Interviewer: What is the target?

Designer: An acyltransferase from Bifidobacterium pseudolongum, or possibly one domain of it. The site combines a helical patch of hydrophobic and basic side chains with a neighboring strand.

Interviewer: Here is the target sequence: MKSINSFRNLRSRSIVRKIWPNLTASTTVRLPINVRGWKYITVGNDCYFGPGCRIEAWDSYGTESFSPTIMFGARTRVAGNLHIGAINSVVIGEDVLIGRDVFITDHAHGNSSIEQQTIAPNDRPLFSKGAVYVGDKVWICERAIILPGVHIGSGSIIGAGAVVTHDVPAGCVVGGNPARIVKHIVPPEQ

And the starting design, a 64-residue minibinder: SEFEEEFLEFKRIYEKAAANQEEGIDEPVYEGDLAFFFNAEEFKIFKKRYEDFAKEYEEWLASQ

Structure prediction before any mutation:
């Protein structure tokens, strides 16, 4: 008889595919999982999602409508507890490694304008200052945060606990809050 | 059986999603370790898949 864990994993993957029809056959999803907007989420071949992921593509909020996109490139692996949300676009490249407890978002509740200070945060309209892009072969370490509008160049390493508020060039190691470049793996040309 | 348990789990998810649609509730459906949100278009697709699974289940019952 198959182990309890093997049985649960097989059954859970079967039911996930019945709900999420465009999930690639070669991708593994571990439970628990929380999904909003599956029709806006594209997953490449051979991906892995560890337990506890929350993947949210918002096509509406209150009276606002959006055309969100979330994309995961082939062979990208998520260790678990990823929270990723889009009202605009979040694109993750191929062969990316995402550590546990990472947060990636292209939006926030409102902005810092003075007129919005009189509105409860939950009642403010969602706002995206820009799409998020993560290049191929990036390593996003455990508990990192990727904020709206950030583009991370291929091959870069986002250090554990880093809060990335600005673009990261390709081939860099960044760390801290706010994140700063701590090493150029590939020396800058200029 | 494993097949019957899978169908009954799927049916519970369907029933919750249908109730949310009828009442206009903008919340995920929760069942065990799953949470899925359905807008109207997504629910239409999901409903068809439930109907197909239910037909498959009835055929399986008849073959027992």
């Amino acid at each position: 008889m198959k182990s309890i864990n093997s049985f649960r994993n097989l059954r859970s993957r079967s039911i996930v595919r019945k709900i999420w029809p465009n999930l690639t056959a070669s991708t593994t999803v571990r439970l628990p999982i929380n999904v909003r907007g599956w029709k806006y989420i594209t997953v490449g071949n051979d991906c892995y999602f560890g337990p506890g992921c929350r993947i949210e593509a918002w096509d509406s909020y209150g009276t606002e409508s959006f055309s969100p996109t979330i994309m995961f490139g082939a062979r990208t692996r998520v260790a678990g507890n990823l929270h990723i949300g889009a009202i605009n676009s979040v694109v993750i490249g191929e062969d990316v490694l995402i550590g546990r407890d990472v947060f990636i978002t292209d939006h926030a509740h409102g902005n810092s304008s003075i007129e919005q200070q009189t509105i409860a945060p939950n009642d403010r309209p969602l706002f995206s200052k820009g799409a998020v892009y993560v290049g191929d072969k990036v390593w996003i370490c455990e508990r990192a945060i990727i904020l709206p509008g950030v583009h991370i160049g291929s091959g870069s390493i986002i250090g554990a606990g880093a809060v990335v508020t600005h673009d990261v060039p390709a081939g860099c190691v960044v760390g801290g809050n706010p994140a700063r470049i701590v090493k150029h793996i590939v020396p800058p040309e200029q | 059986s494993e097949f019957e348990e899978e169908f009954l789990e799927f049916k519970r998810i369907y029933e919750k999603a249908a109730a949310n649609q009828e009442e206009g509730i903008d919340e995920p459906v929760y069942e065990g370790d799953l949470a899925f949100f359905f807008n109207a278009e997504e629910f239409k697709i999901f409903k068809k898949r439930y109907e197909d699974f239910a037909k498959e289940y009835e055929e399986w019952l008849a073959s027992q």

How do they meet?

Designer: The binder's second strand pairs with the target's strand at Ile33 and Val35, while its two helices cover target Ile15, Lys18, Ile19 and Trp38. All structures and effects on binding here are computed from a model's assessment of the interface, not measured.

Interviewer: What does mutating binder leucine 34 to isoleucine do?

Designer: The mutant is superior by the score and becomes the parent sequence. This strand position keeps its contacts with target Ile15 and Leu31 and adds Ser12 and Val16. Isoleucine's branched shape suits strands and probably fits this hydrophobic patch more closely.

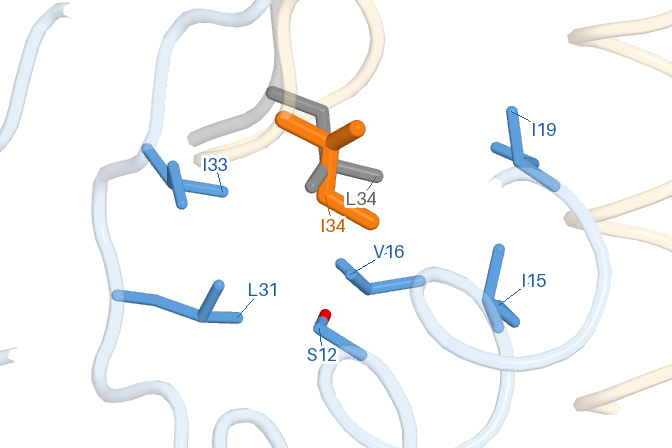
Leucine 34 to isoleucine near target Ile15, Val16 and Leu31, with the old side chain gray, the new orange and the target blue. Only one of the repeated predictions is pictured each time, with dashes for its possible hydrogen bonds; the text follows the consensus of the predictions, so the two can differ.

Interviewer: And alanine 35 to serine with arginine 49 to glutamine?

Designer: That is expected to be a much weaker binder. Serine preserves the strand's backbone hydrogen bonds. Glutamine, in the second helix, still bonds to the backbone of target Lys18 but loses arginine's packing against Lys18 and Pro21. That loss may matter, though neither mutation is tested alone.

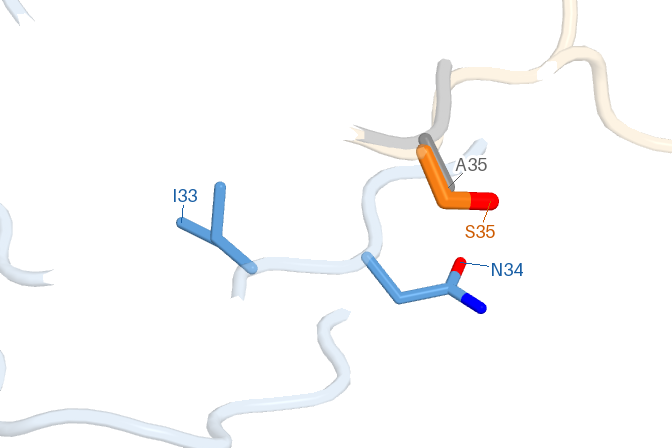
Alanine 35 to serine beside target Ile33 and Asn34.

Interviewer: What about asparagine 39 to arginine?

Designer: It is inferior by the score. This loop asparagine hydrogen-bonds to target Asp59. Arginine makes a salt bridge there and bonds to Ser60, but also approaches target Arg36, where repulsion may outweigh the gains.

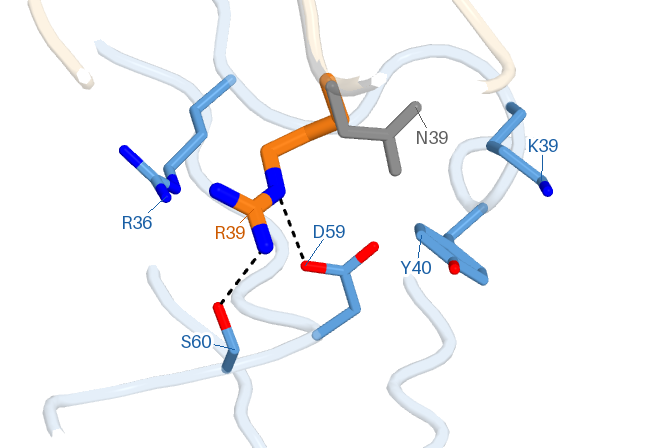
Asparagine 39 to arginine near target Arg36, Asp59 and Ser60.

Interviewer: Phenylalanine 36 to valine?

Designer: Predicted binding is about the same, so the parent sequence stays. The ring touches target Val16, Ile19, Trp20 and Val35, whereas valine reaches only Ile19. Binder Ile34 and Phe38 pick up hydrophobic contacts, which may compensate.

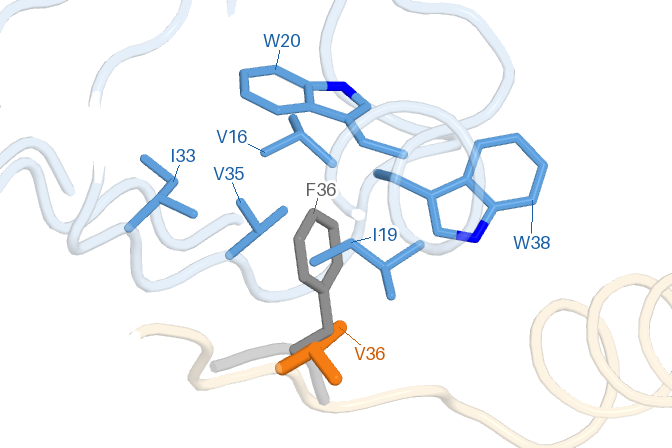
Phenylalanine 36 to valine near target Val16, Ile19, Trp20 and Val35.

Interviewer: In the first helix, how do glutamate 5 to methionine and glutamate 6 to valine fare together?

Designer: We expect a weaker binder. Position 5 trades a salt bridge with target Arg11 for packing on Phe7. Position 6 still touches Arg11 but loses Ile15 and a hydrogen bond to Ser14. Removing two acids beside a basic surface is a plausible cause.

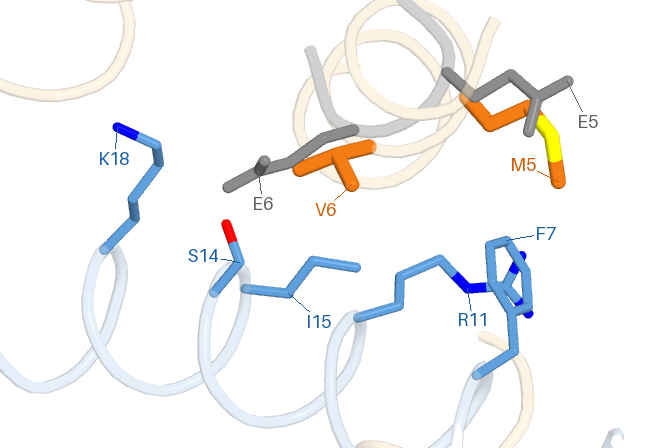
Glutamate 5 to methionine and glutamate 6 to valine near target Phe7, Arg11 and Ser14.

Interviewer: Aspartate 26 to serine, plus phenylalanine 36 to methionine?

Designer: By the score, that mutant is far inferior. Serine gives up the loop's salt bridge to target Arg36, scarcely reaching it. Methionine retains most of the ring's partners, exchanging target Val16 for Trp38. I can't divide the blame between them.

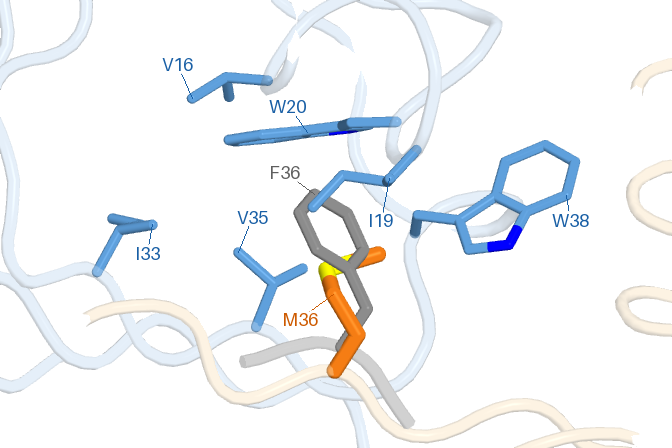
Phenylalanine 36 to methionine near target Ile19, Trp20, Val35 and Trp38.

Interviewer: Aspartate 33 to glutamate with phenylalanine 37 to histidine?

Designer: This is expected to be a stronger binder, and both mutations enter the parent sequence. Glutamate keeps aspartate's packing on target Leu31 and Pro32 and its backbone bond to Ile33. Histidine preserves the strand pairing and the packing on target Arg36, while adding a hydrogen bond to that arginine. The polar ring may help, but the mutations arrive together.

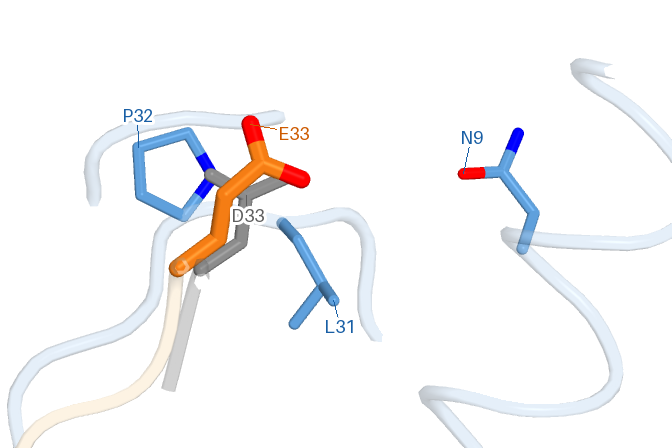
Aspartate 33 to glutamate beside target Leu31 and Pro32.

Interviewer: Glutamate 9 to leucine?

Designer: The score hardly moves, and the mutation isn't kept. This first-helix position loses a salt bridge to target Arg11 but still rests against Ile15, suggesting that the charge is dispensable.

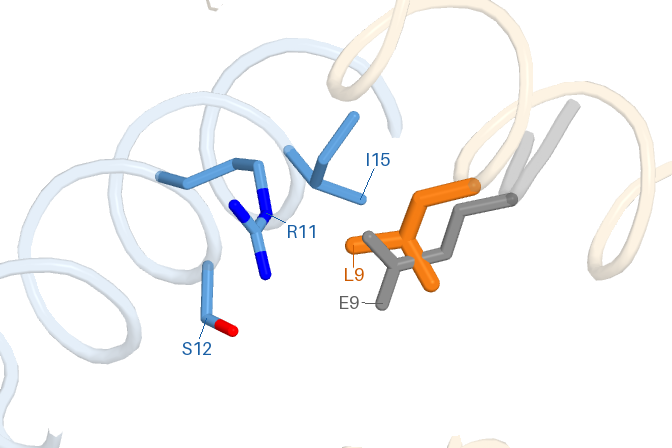
Glutamate 9 to leucine near target Arg11 and Ile15.

Interviewer: What if phenylalanine 10 to glutamate accompanies phenylalanine 36 to valine?

Designer: Expected binding is essentially unchanged, so neither is retained. Position 10, in the first helix, gives up packing on target Ile15 and gains a salt bridge with Lys18, perhaps an even trade. Valine again touches only target Ile19.

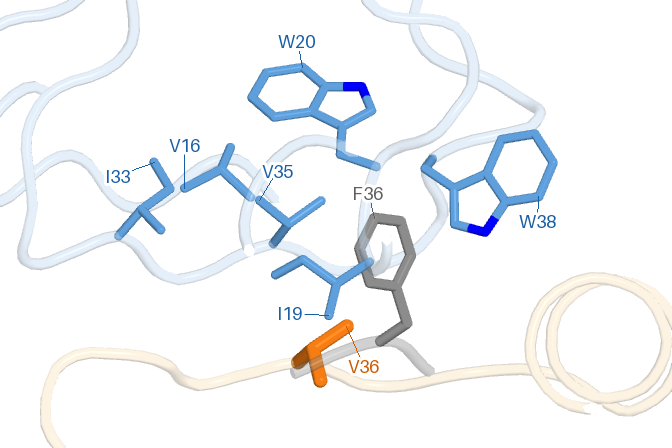
Phenylalanine 36 to valine near target Ile19, Trp20 and Val35.

Interviewer: Phenylalanine 36 to glutamate with phenylalanine 38 to tyrosine?

Designer: A far weaker binder is expected. The model can't place this mutant reliably, so its contacts are unknown. Both original rings lie against target Ile19, and putting a charge and a hydroxyl into that hydrophobic area could be costly.

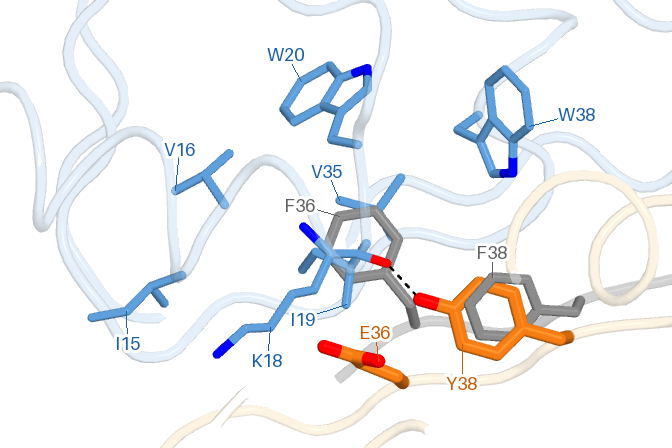
Phenylalanine 36 to glutamate and phenylalanine 38 to tyrosine near target Ile19 and Trp20.

Interviewer: Glutamate 9 to glutamine with phenylalanine 46 to leucine?

Designer: The pair is superior by the score, giving a new parent sequence. Glutamine drops the bridge to target Arg11 and stays on Ile15. Leucine, in the second helix, touches target Ile19 as phenylalanine does. Elsewhere, binder Phe10, Ile34 and Phe36 gain target Ile19, Val16 and Trp38, respectively. The hydrophobic face may settle more snugly, though neither mutation can claim sole credit.

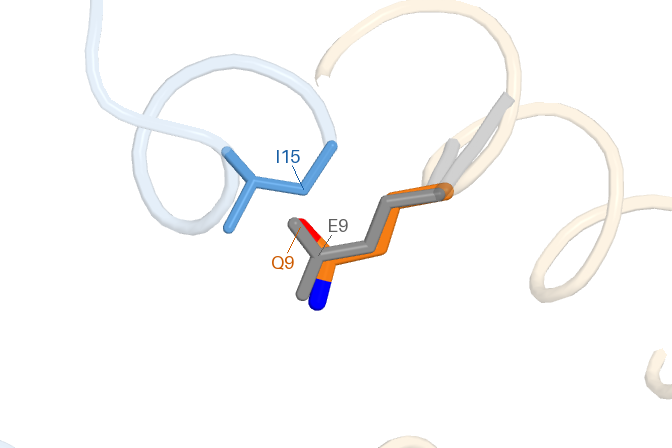
Glutamate 9 to glutamine beside target Ile15, with the old binder laid onto the new pose.

Interviewer: Aspartate 26 to asparagine?

Designer: It is level with the parent sequence by the score and isn't adopted. The salt bridge to target Arg36 disappears, and asparagine only grazes Arg36 and Ser60. So losing that bridge probably doesn't, by itself, explain the earlier serine and methionine result.

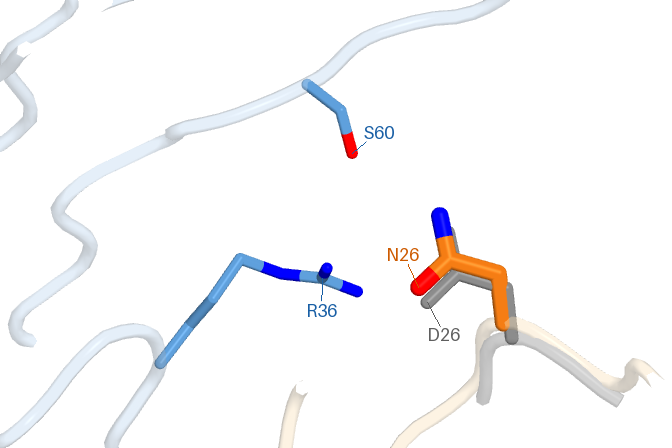
Aspartate 26 to asparagine near target Arg36 and Ser60.

Interviewer: Phenylalanine 36 to histidine with tryptophan 60 to tyrosine?

Designer: The score rates this mutant inferior. Histidine keeps the contacts with target Ile19, Trp20, Val35 and Trp38, even adding a hydrogen bond to Ile19's backbone. Position 60, in the second helix, has no lasting target contact either way. A polar ring may suit the hydrophobic pocket poorly, or tyrosine may affect the binder's fold.

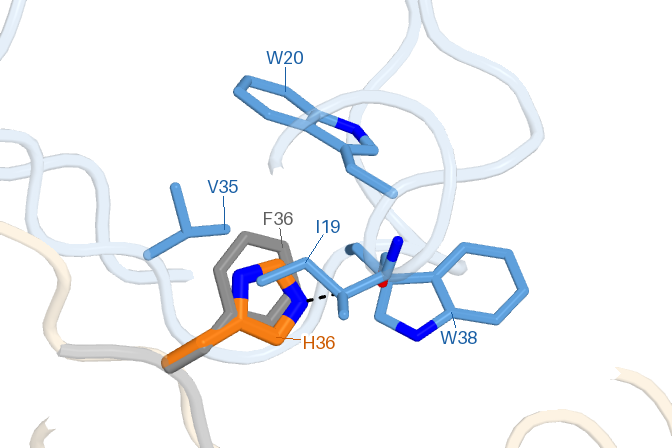
Phenylalanine 36 to histidine among target Ile19, Trp20, Val35 and Trp38.

Interviewer: Phenylalanine 3 to aspartate with alanine 35 to asparagine?

Designer: It is expected to bind about as well, and the parent sequence stands. Position 3, previously without a steady partner, now engages target Ser6, Phe7 and Arg8, including a salt bridge to the arginine. Asparagine keeps alanine's strand pairing and contact with target Asn34. The contacts don't explain why no gain follows.

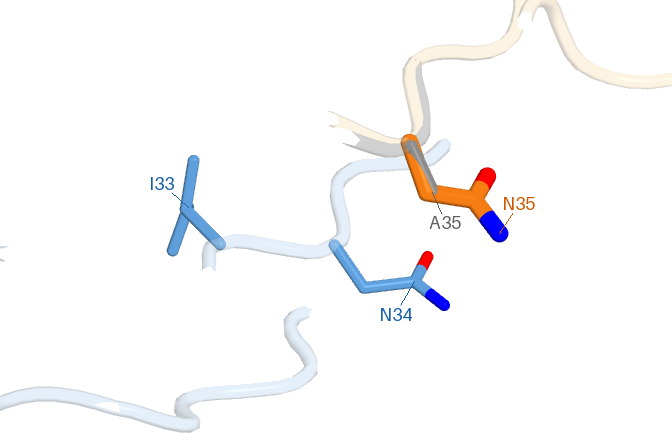
Alanine 35 to asparagine beside target Ile33 and Asn34.

Interviewer: Histidine 37 to leucine?

Designer: That single mutation is far inferior by the score. Leucine maintains the backbone bond to target Val35 and still touches Arg36, but can't hydrogen-bond to it. The earlier phenylalanine also lacks that bond, so a flat ring against the arginine may matter too.

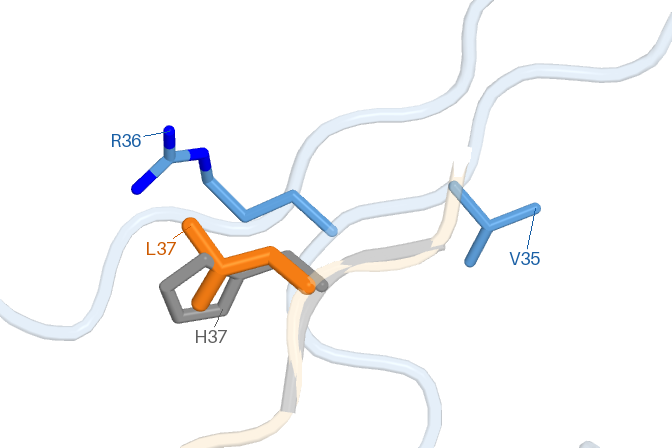
Histidine 37 to leucine beside target Val35 and Arg36.

Interviewer: Glutamate 56 to methionine?

Designer: Predicted binding shows no real change, and the mutation is left behind. Neither side chain at this second-helix position touches the target consistently.

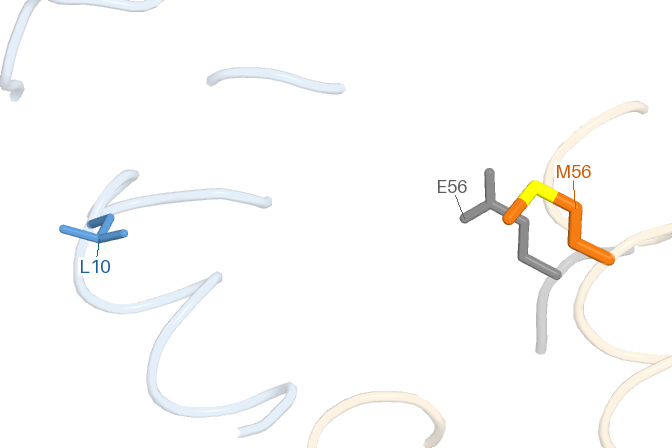
Glutamate 56 to methionine, shown with target Leu10.

Interviewer: Glutamate 33 to phenylalanine with glutamate 42 to aspartate?

Designer: The expectation is a much weaker binder. Phenylalanine keeps the same partners at position 33. Glutamate 42, in the second helix, hydrogen-bonds to the backbone of target Trp38 and Lys39. The shorter aspartate loses both bonds and, despite a salt bridge to Lys39, sits near the like charge of target Asp59. That seems the likelier cause, though it isn't isolated.

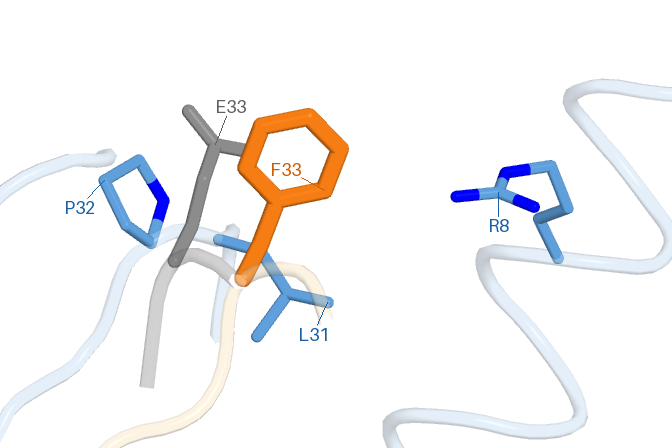
Glutamate 33 to phenylalanine near target Arg8, Leu31 and Pro32.

Interviewer: Which design comes out best overall?

Designer: The one combining glutamate 9 to glutamine, aspartate 33 to glutamate, leucine 34 to isoleucine, phenylalanine 37 to histidine and phenylalanine 46 to leucine. It is far superior to the start by the score, with a confidently predicted interface.

Its sequence is: SEFEEEFLQFKRIYEKAAANQEEGIDEPVYEGEIAFHFNAEEFKILKKRYEDFAKEYEEWLASQ

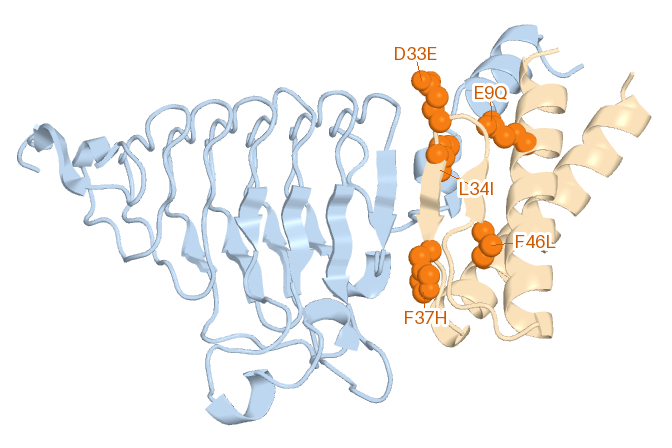
The final complex, with the target pale blue, the binder pale orange and side chains that differ from the start as orange spheres.

Interviewer: So what does this target want from a binder?

Designer: The predictions favor a strand paired with target Ile33 and Val35, carrying isoleucine at binder position 34 and histidine at 37, facing target Arg36. Around target Ile19, they favor hydrophobic side chains at binder positions 36, 38 and 46, with phenylalanine or valine serving at 36.

At the edges, they support keeping binder Asn39 against target Asp59 and, less certainly because those mutations come in pairs, binder Glu5, Glu6, Glu42 and Arg49. The salt bridges from binder positions 9 and 26 appear optional. Avoid leucine at 37, arginine at 39 and, probably, polar or charged side chains at 36.